The target is an SMI1/KNR4 family protein from Pseudomonas.

Target sequence: MSINHRKGVTDIEISALEKDLKISLPSDYKDFLKTTNGLNVTDPDYFDIPFKKIDCGYIAFDSLFPTNDRSEVYDIESFNHEFIDELDFIESDKIAIGEDGGGNPYVLLIKKDIAGVYYWDRTHLHAENSTEADIKEVGESGDLYQIATSFNEFLTILAPYINKTKNS

Starting minibinder sequence: SLERNISNLYHPLMLATGGNAKIEMEEIFDDGELYLIVDVEYEKKDKETGEMVLIRKRILFNATKRVVLASIKISKEVIPV

Predicted starting complex, target first:
């Protein structure tokens, strides 16, 4: 397993991202992007995180999206332009920041009373009765399960997996 | 690669369903993109009733972009003892 890191972005690039998304990003997430503009796991393209809120007790992690990187898969802007509006019922500024390799995103919510990183189960496979969901779906949007109360706390959860491999 | 995206989908599906899911995929090419209709069948114990249930779901996946487009609950049936 290897972790690919991208060169960090400038304050100007961060401001352009905030303008494109029409939100003000938390400072810890901006600091991450200025240090490493996203990251992804390779060979295999995932690692598994213990997570008690899910029926089988694990969720996968693949990547954190880069800003302004028009690769063939997606970047922050392209994923959020296509999909974040499905969560419009949530009264918070919001941004999808990464995904699990199977099309389920990680979402950062910014409003203080619900702030943090959430796993967005778009497959409806991770729990059958949603009793552990922190934010229940509307329609068939998919439940959200809080994994961290801030972006830096999320990075702390990822650190044992990321720091075990050499950067490439 | 497209083959890599399809292969990597299996892991999150098996992880979510407890490692015993039956997965069937149908491929549809449309306008340069590969879509998958993914039928998933798996068993779980219902936490509220204690009964074993057989669950079937259908997921529409864009394999080129690696994103879930829709998920449909097909059935949830109690397995007779």
């Amino acid at each position: 397993m290897s972790i690919n890191h991208r060169k960090g972005v400038t304050d100007i690039e961060i401001s352009a991202l905030e303008k494109d998304l029409k939100i003000s990003l938390p400072s810890d997430y901006k600091d991450f992007l200025k240090t490493t503009n996203g990251l992804n796991v390779t060979d295999p393209d995932y690692f598994d995180i213990p997570f008690k809120k899910i029926d089988c007790g694990y969720i996968a992690f693949d990547s954190l999206f880069p800003t302004n990187d028009r690769s063939e898969v997606y970047d922050i802007e392209s994923f959020n332009h296509e999909f974040i509006d499905e969560l419009d019922f949530i009264e918070s500024d919001k941004i999808a920041i990464g995904e699990d390799g199977g099309g389920n995103p990680y979402v950062l919510l910014i409003k203080k009373d619900i702030a943090g990183v959430y796993y967005w189960d778009r497959t409806h496979l991770h729990a059958e009765n949603s009793t552990e969901a922190d934010i229940k779906e509307v329609g068939e949007s998919g439940d959200l399960y809080q994994i961290a109360t801030s972006f830096n706390e999320f990075l702390t959860i990822l650190a044992p997996y990321i720091n075990k491999t050499k950067n490439s | 690669s497209l083959e890599r995206n399809i292969s990597n989908l299996y892991h999150p599906l098996m992880l979510a369903t407890g490692g015993n899911a039956k997965i069937e995929m149908e491929e549809i090419f449309d306008d340069g993109e590969l879509y998958l209709i993914v039928d998933v069948e798996y068993e779980k114990k219902d936490k509220e009733t204690g009964e074993m249930v057989l669950i079937r779901k259908r997921i529409l996946f864009n394999a080129t972009k690696r994103v879930v487009l829709a998920s449909i609950k097909i059935s949830k049936e109690v397995i007779p003892v």

All structures and binding effects described here are computed predictions that only experiments could confirm.

## Design 1: Helix and strand

With R4E, L9T and V68L, the binder underperforms the start in silico. On its helix, R4 forms salt bridges with target D43 and D45, whereas glutamate puts a negative charge beside D43, a likely penalty. T9 loses leucine's contact with target G102, while L68 preserves valine's contacts. The start remains the working design.

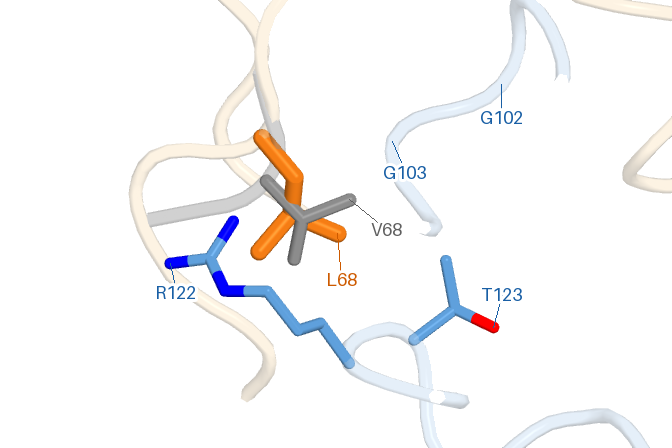
V68L near target G103, R122 and T123, with the old side chain gray, the new one orange and target residues blue. Dashes in these pictures mark polar contacts in a single prediction; the description keeps to bonds found in a majority of the models.

## Design 2: Two nonpolar replacements

L15M and S71L send computed binding sharply down. Binder L15 rests against target D48, Y58, I59 and A60, but methionine only grazes C56. Leucine at 71 lacks the hydroxyl that hydrogen-bonds to target T123 and H124. Either loss could matter, and neither mutation is kept.

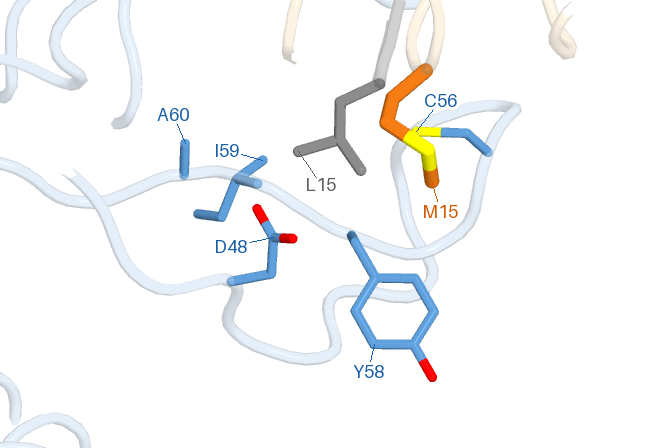
L15M beside target D48, C56, Y58, I59 and A60.

## Design 3: Along the helix

P12Y and L15K are predicted to be tolerated, without a gain, so the working design stands. Tyrosine retains proline's contact with target G102 and adds hydrogen bonds to D100, N104, Y119 and H126. Lysine forms a salt bridge with target D48 but leaves I59 and A60. Gains and losses may cancel.

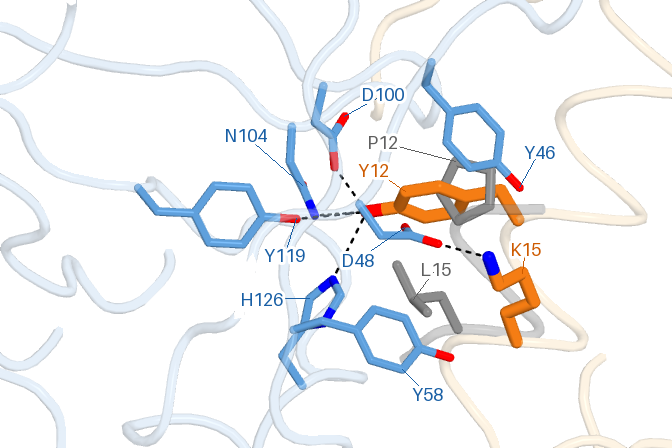
P12Y and L15K among target D48, Y58, D100, N104 and H126.

## Design 4: Two arginines

L9R and E48R are predicted to be very damaging and are dropped. Originally, binder L9 lies against target G102, and binder E48 brushes target N129 and T131. The mutant cannot be placed reliably on the target, so there are no new contacts to explain the result.

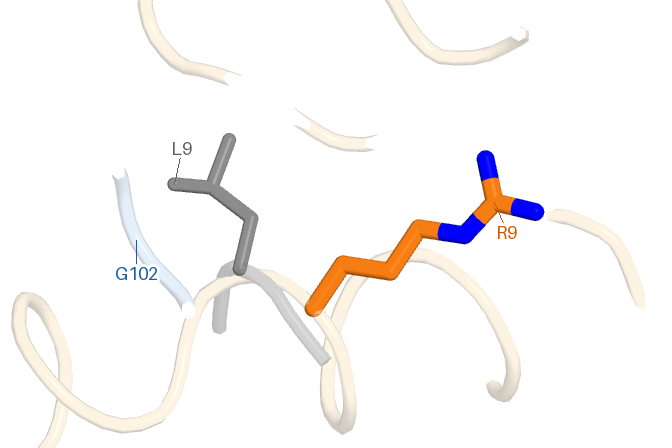
L9R with target G102.

## Design 5: Polar groups on the strands

The pair I59H and V68D is far inferior by the score. Histidine loosens isoleucine's packing against target T123 and L125. Aspartate keeps the backbone hydrogen bond to target R122 but gives up valine's packing there and on G103. Lost nonpolar contact is a plausible cause.

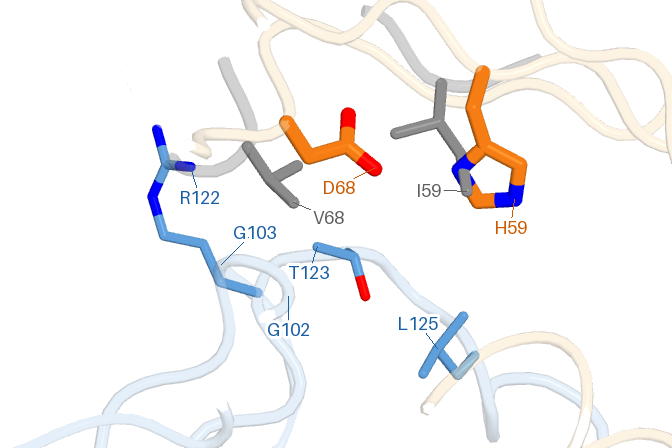
V68D and I59H near target G103, R122, T123 and L125.

## Design 6: Positions 12 and 15

With P12V and L15K, computed binding goes up. Valine extends proline's contact from target G102 to D100, and lysine again pairs with target D48. Binder L13 also settles against target L125. Only position 12 differs from design 3, so alongside K15, compact valine appears to fit better than tyrosine despite the latter's hydrogen bonds. This becomes the working design.

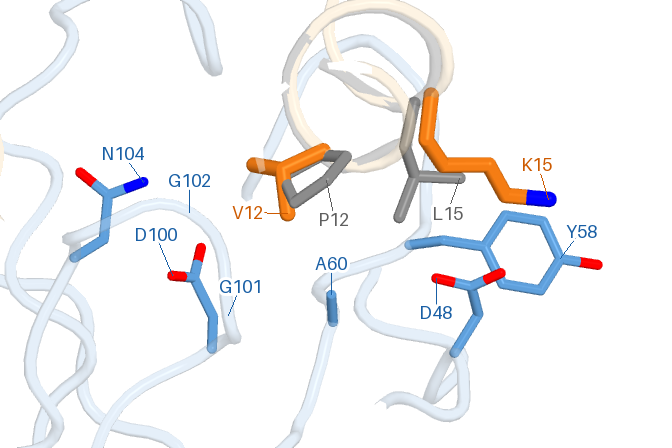
L15K and P12V beside target D48, Y58, D100 and G102.

## Design 7: Replacing two lysines

K15L and K76Y are predicted to stabilize the complex, and both are carried forward. The restored leucine trades the salt bridge to target D48 for renewed packing on I59 and A60. Where K76 only skims target E128, tyrosine hydrogen-bonds to N129. The mutations arrive together, so neither takes sole credit.

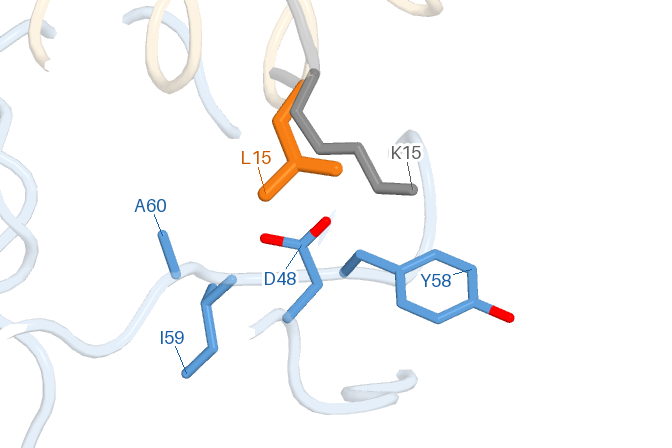
K15L against target D48, Y58, I59 and A60.

## Design 8: Conservative swaps

F61M and V68I underperform badly in silico. The binder shifts, and methionine scarcely reaches target G102, where phenylalanine rests. Isoleucine loses valine's packing and backbone hydrogen bond with target R122, and binder K44 and D46 lose hydrogen bonds too. Even chemically mild mutations can rearrange a modelled interface.

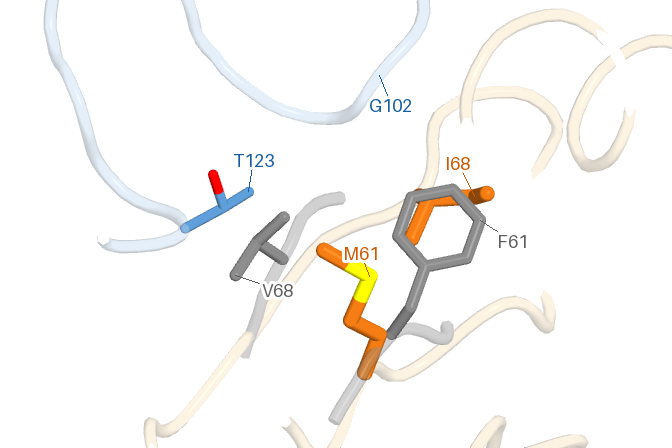
V68I and F61M near target G102 and T123, with the old binder laid onto the new pose.

## Design 9: Larger side chains

L13Y and V68L leave computed binding about level and are not adopted. Tyrosine keeps the contact with target L125 and adds a hydrogen bond to the G102 backbone, but binder N8 loses one to target D45. L68 reproduces valine's contacts, suggesting that design 1 suffers from its other mutations.

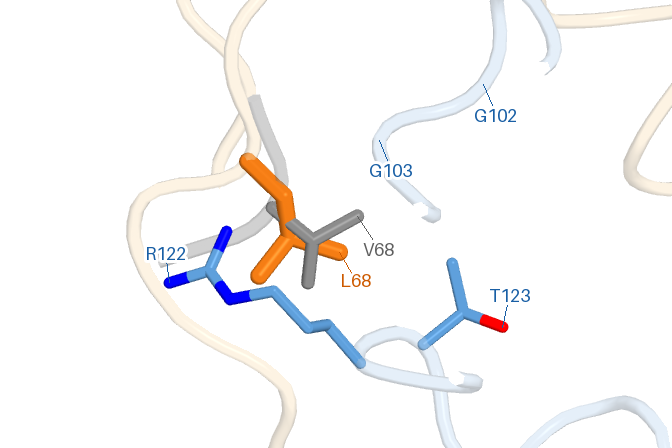
V68L alongside target G103, R122 and T123.

## Design 10: Moving charges

Together, K45E, E48K and K57R outperform the working design in silico and replace it. Binder positions 45 and 48 previously lack steady contacts; now E45 brushes target E128 and K48 leans on target N129. Binder D46 also packs against both. Arginine at 57 touches target H124 but gives up lysine's hydrogen bond there and its salt bridge to E128. The new packing may outweigh these losses, though the contacts give no clear explanation.

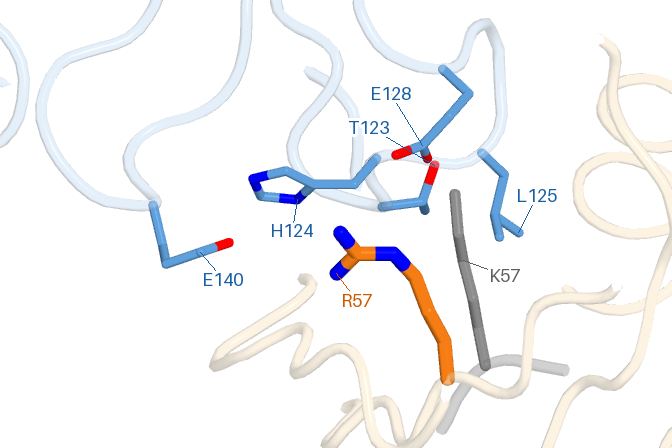
K57R near target H124, L125 and E128.

## Design 11: Positions 45 and 68

E45Y and V68E come out even by the score, and the working design stays. Position 45 remains at the fringe of target E128. Glutamate at 68 holds valine's contacts and adds a salt bridge to target R122, perhaps offset by packing lost at binder N8, L13 and S71.

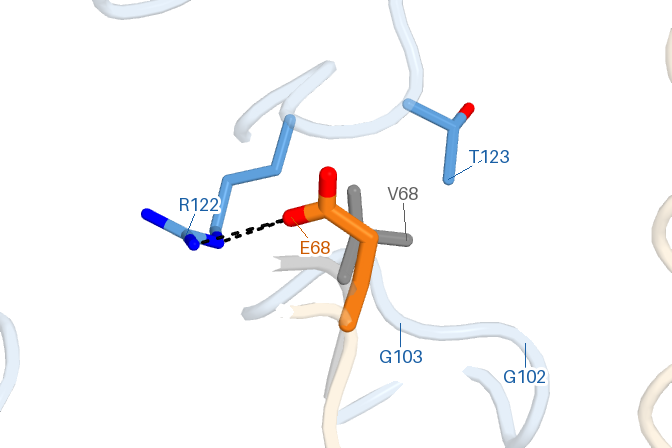
V68E beside target G103, R122 and T123.

## Design 12: An amide and a ring

L15Q and Y42F are predicted to destabilize the complex. Phenylalanine sits against target L125 just as tyrosine does, which points to position 15. There, glutamine replaces packing on target D48 and A60 with hydrogen bonds, which may not repay the cost of taking an amide out of water.

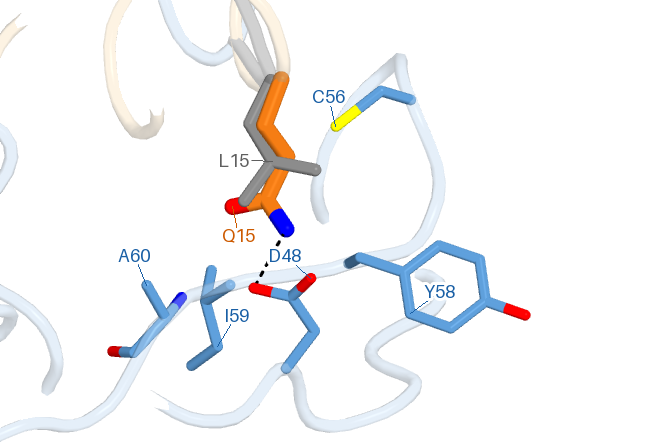
L15Q with target D48, Y58, I59 and A60.

## Design 13: Removing two charges

Computed binding hardly moves with D46N and K47G, so neither is retained. Asparagine removes a negative charge near target E128 while still hydrogen-bonding to N129. Glycine keeps the backbone hydrogen bond to target E128 but forfeits lysine's salt bridge to D55. Less repulsion may balance less attraction.

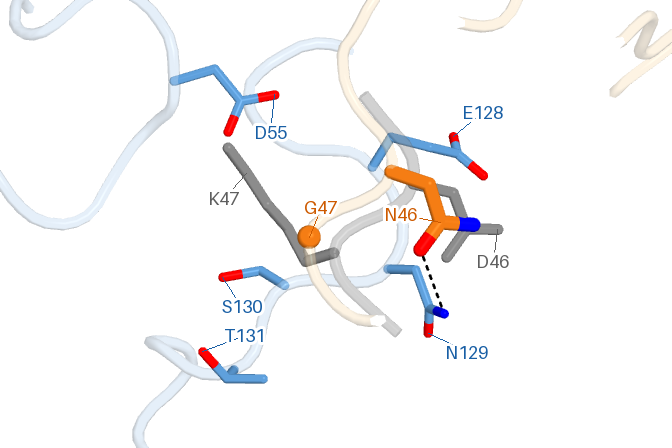
K47G and D46N near target D55, E128 and N129.

## Design 14: Relocating an aromatic ring

F61S and V68F are predicted to destabilize the complex severely. Serine loses phenylalanine's contact with target G102. At 68, the backbone hydrogen bond to target R122 survives, but the ring lies on T123 rather than G103 and R122. Bulk at one position apparently cannot substitute for bulk at the other.

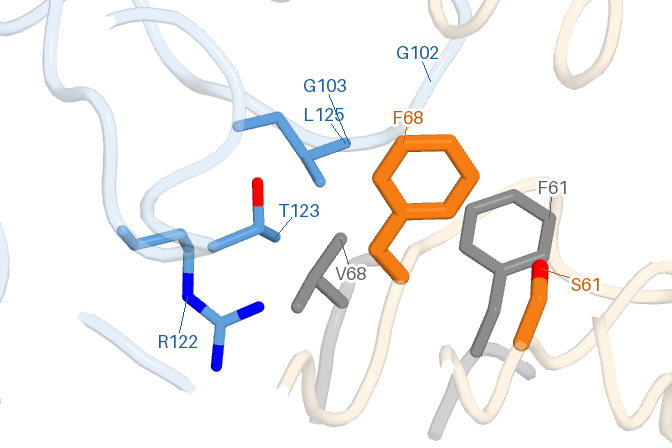
V68F and F61S around target G102, G103, R122 and T123.

## Design 15: Three amides

L9Q, K65N and R66N match the working design in silico without displacing it. Q9 still touches target G102, and N65 still meets target V73 and Y74. N66 exchanges arginine's salt bridges to target D62 and E99 for hydrogen bonds to E99 and the G101 backbone, which may compensate.

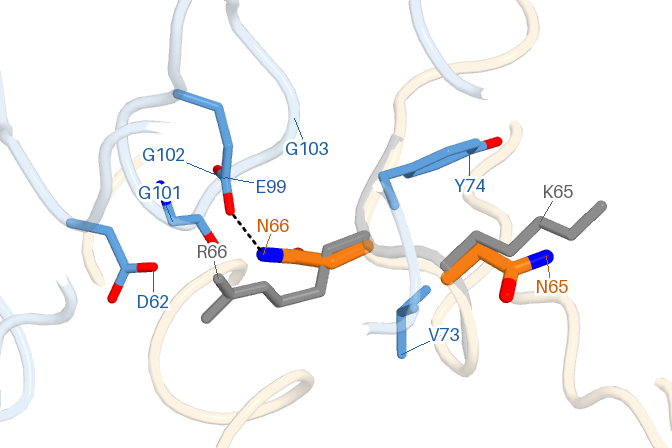
R66N and K65N beside target D62, V73, Y74, E99 and G101.

## Design 16: A glutamine and two tyrosines

Computed binding goes down steeply with L13Q, K47Y and V67Y. Y47 loses lysine's salt bridge to target D55 and its backbone hydrogen bond to E128. Y67 keeps valine's contacts with target Y74 and F83 but misses F79. Q13 still reaches target L125, though with a more polar side chain. Any of these could contribute, and all are discarded.

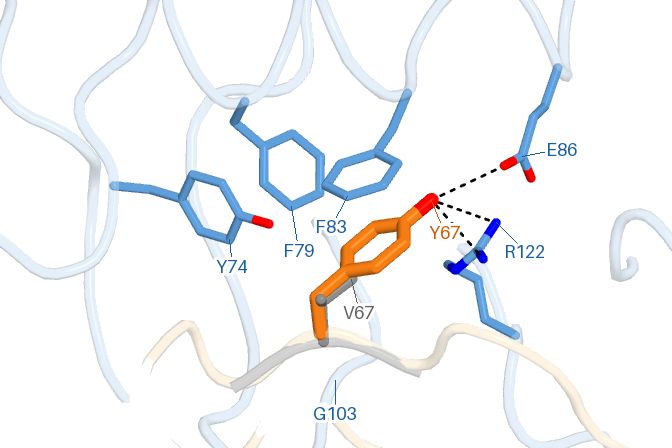
V67Y near target Y74, F79 and F83.

## What the target wants

The best overall is design 10, which is far superior to the start by the score and has a confidently predicted interface. It carries P12V, K45E, E48K, K57R and K76Y, with the original leucine back at 15.

Final sequence: SLERNISNLYHVLMLATGGNAKIEMEEIFDDGELYLIVDVEYEKEDKKTGEMVLIRRRILFNATKRVVLASIKISYEVIPV

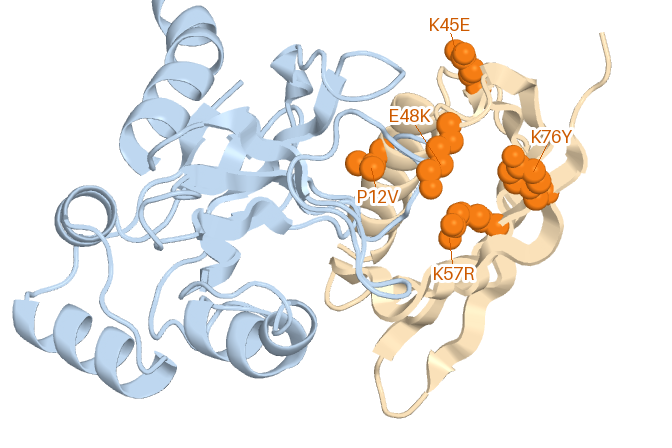
The final complex, with the target pale blue, the binder pale orange and side chains that differ from the start as orange spheres.

On the binder's helix, the predictions favor nonpolar side chains of modest size: valine at 12 against target D100 and G102, and leucine at 15 across target D48, Y58, I59 and A60. Lysine is workable at 15, probably because it pairs with target D48, whereas designs with methionine or glutamine there fare worse.

On the strands, they favor I59 against target L125, F61 against target G102, V67 among target Y74, F79 and F83, and S71 hydrogen-bonding to target T123. Position 68 seems to need packing on target G103 and R122 as well as its backbone hydrogen bond. Valine, leucine and glutamate provide both; aspartate, isoleucine and phenylalanine do not in the combinations tried.

Around this core, the predictions favor positive side chains facing acids, with binder R4 at target D43 and D45, and binder K44 and K47 at target D55, although the charges at binder 47 and 66 can be traded away. They argue against placing an acid at binder position 4, disturbing the strand packing, or assuming that an extra hydrogen bond or salt bridge will raise computed binding.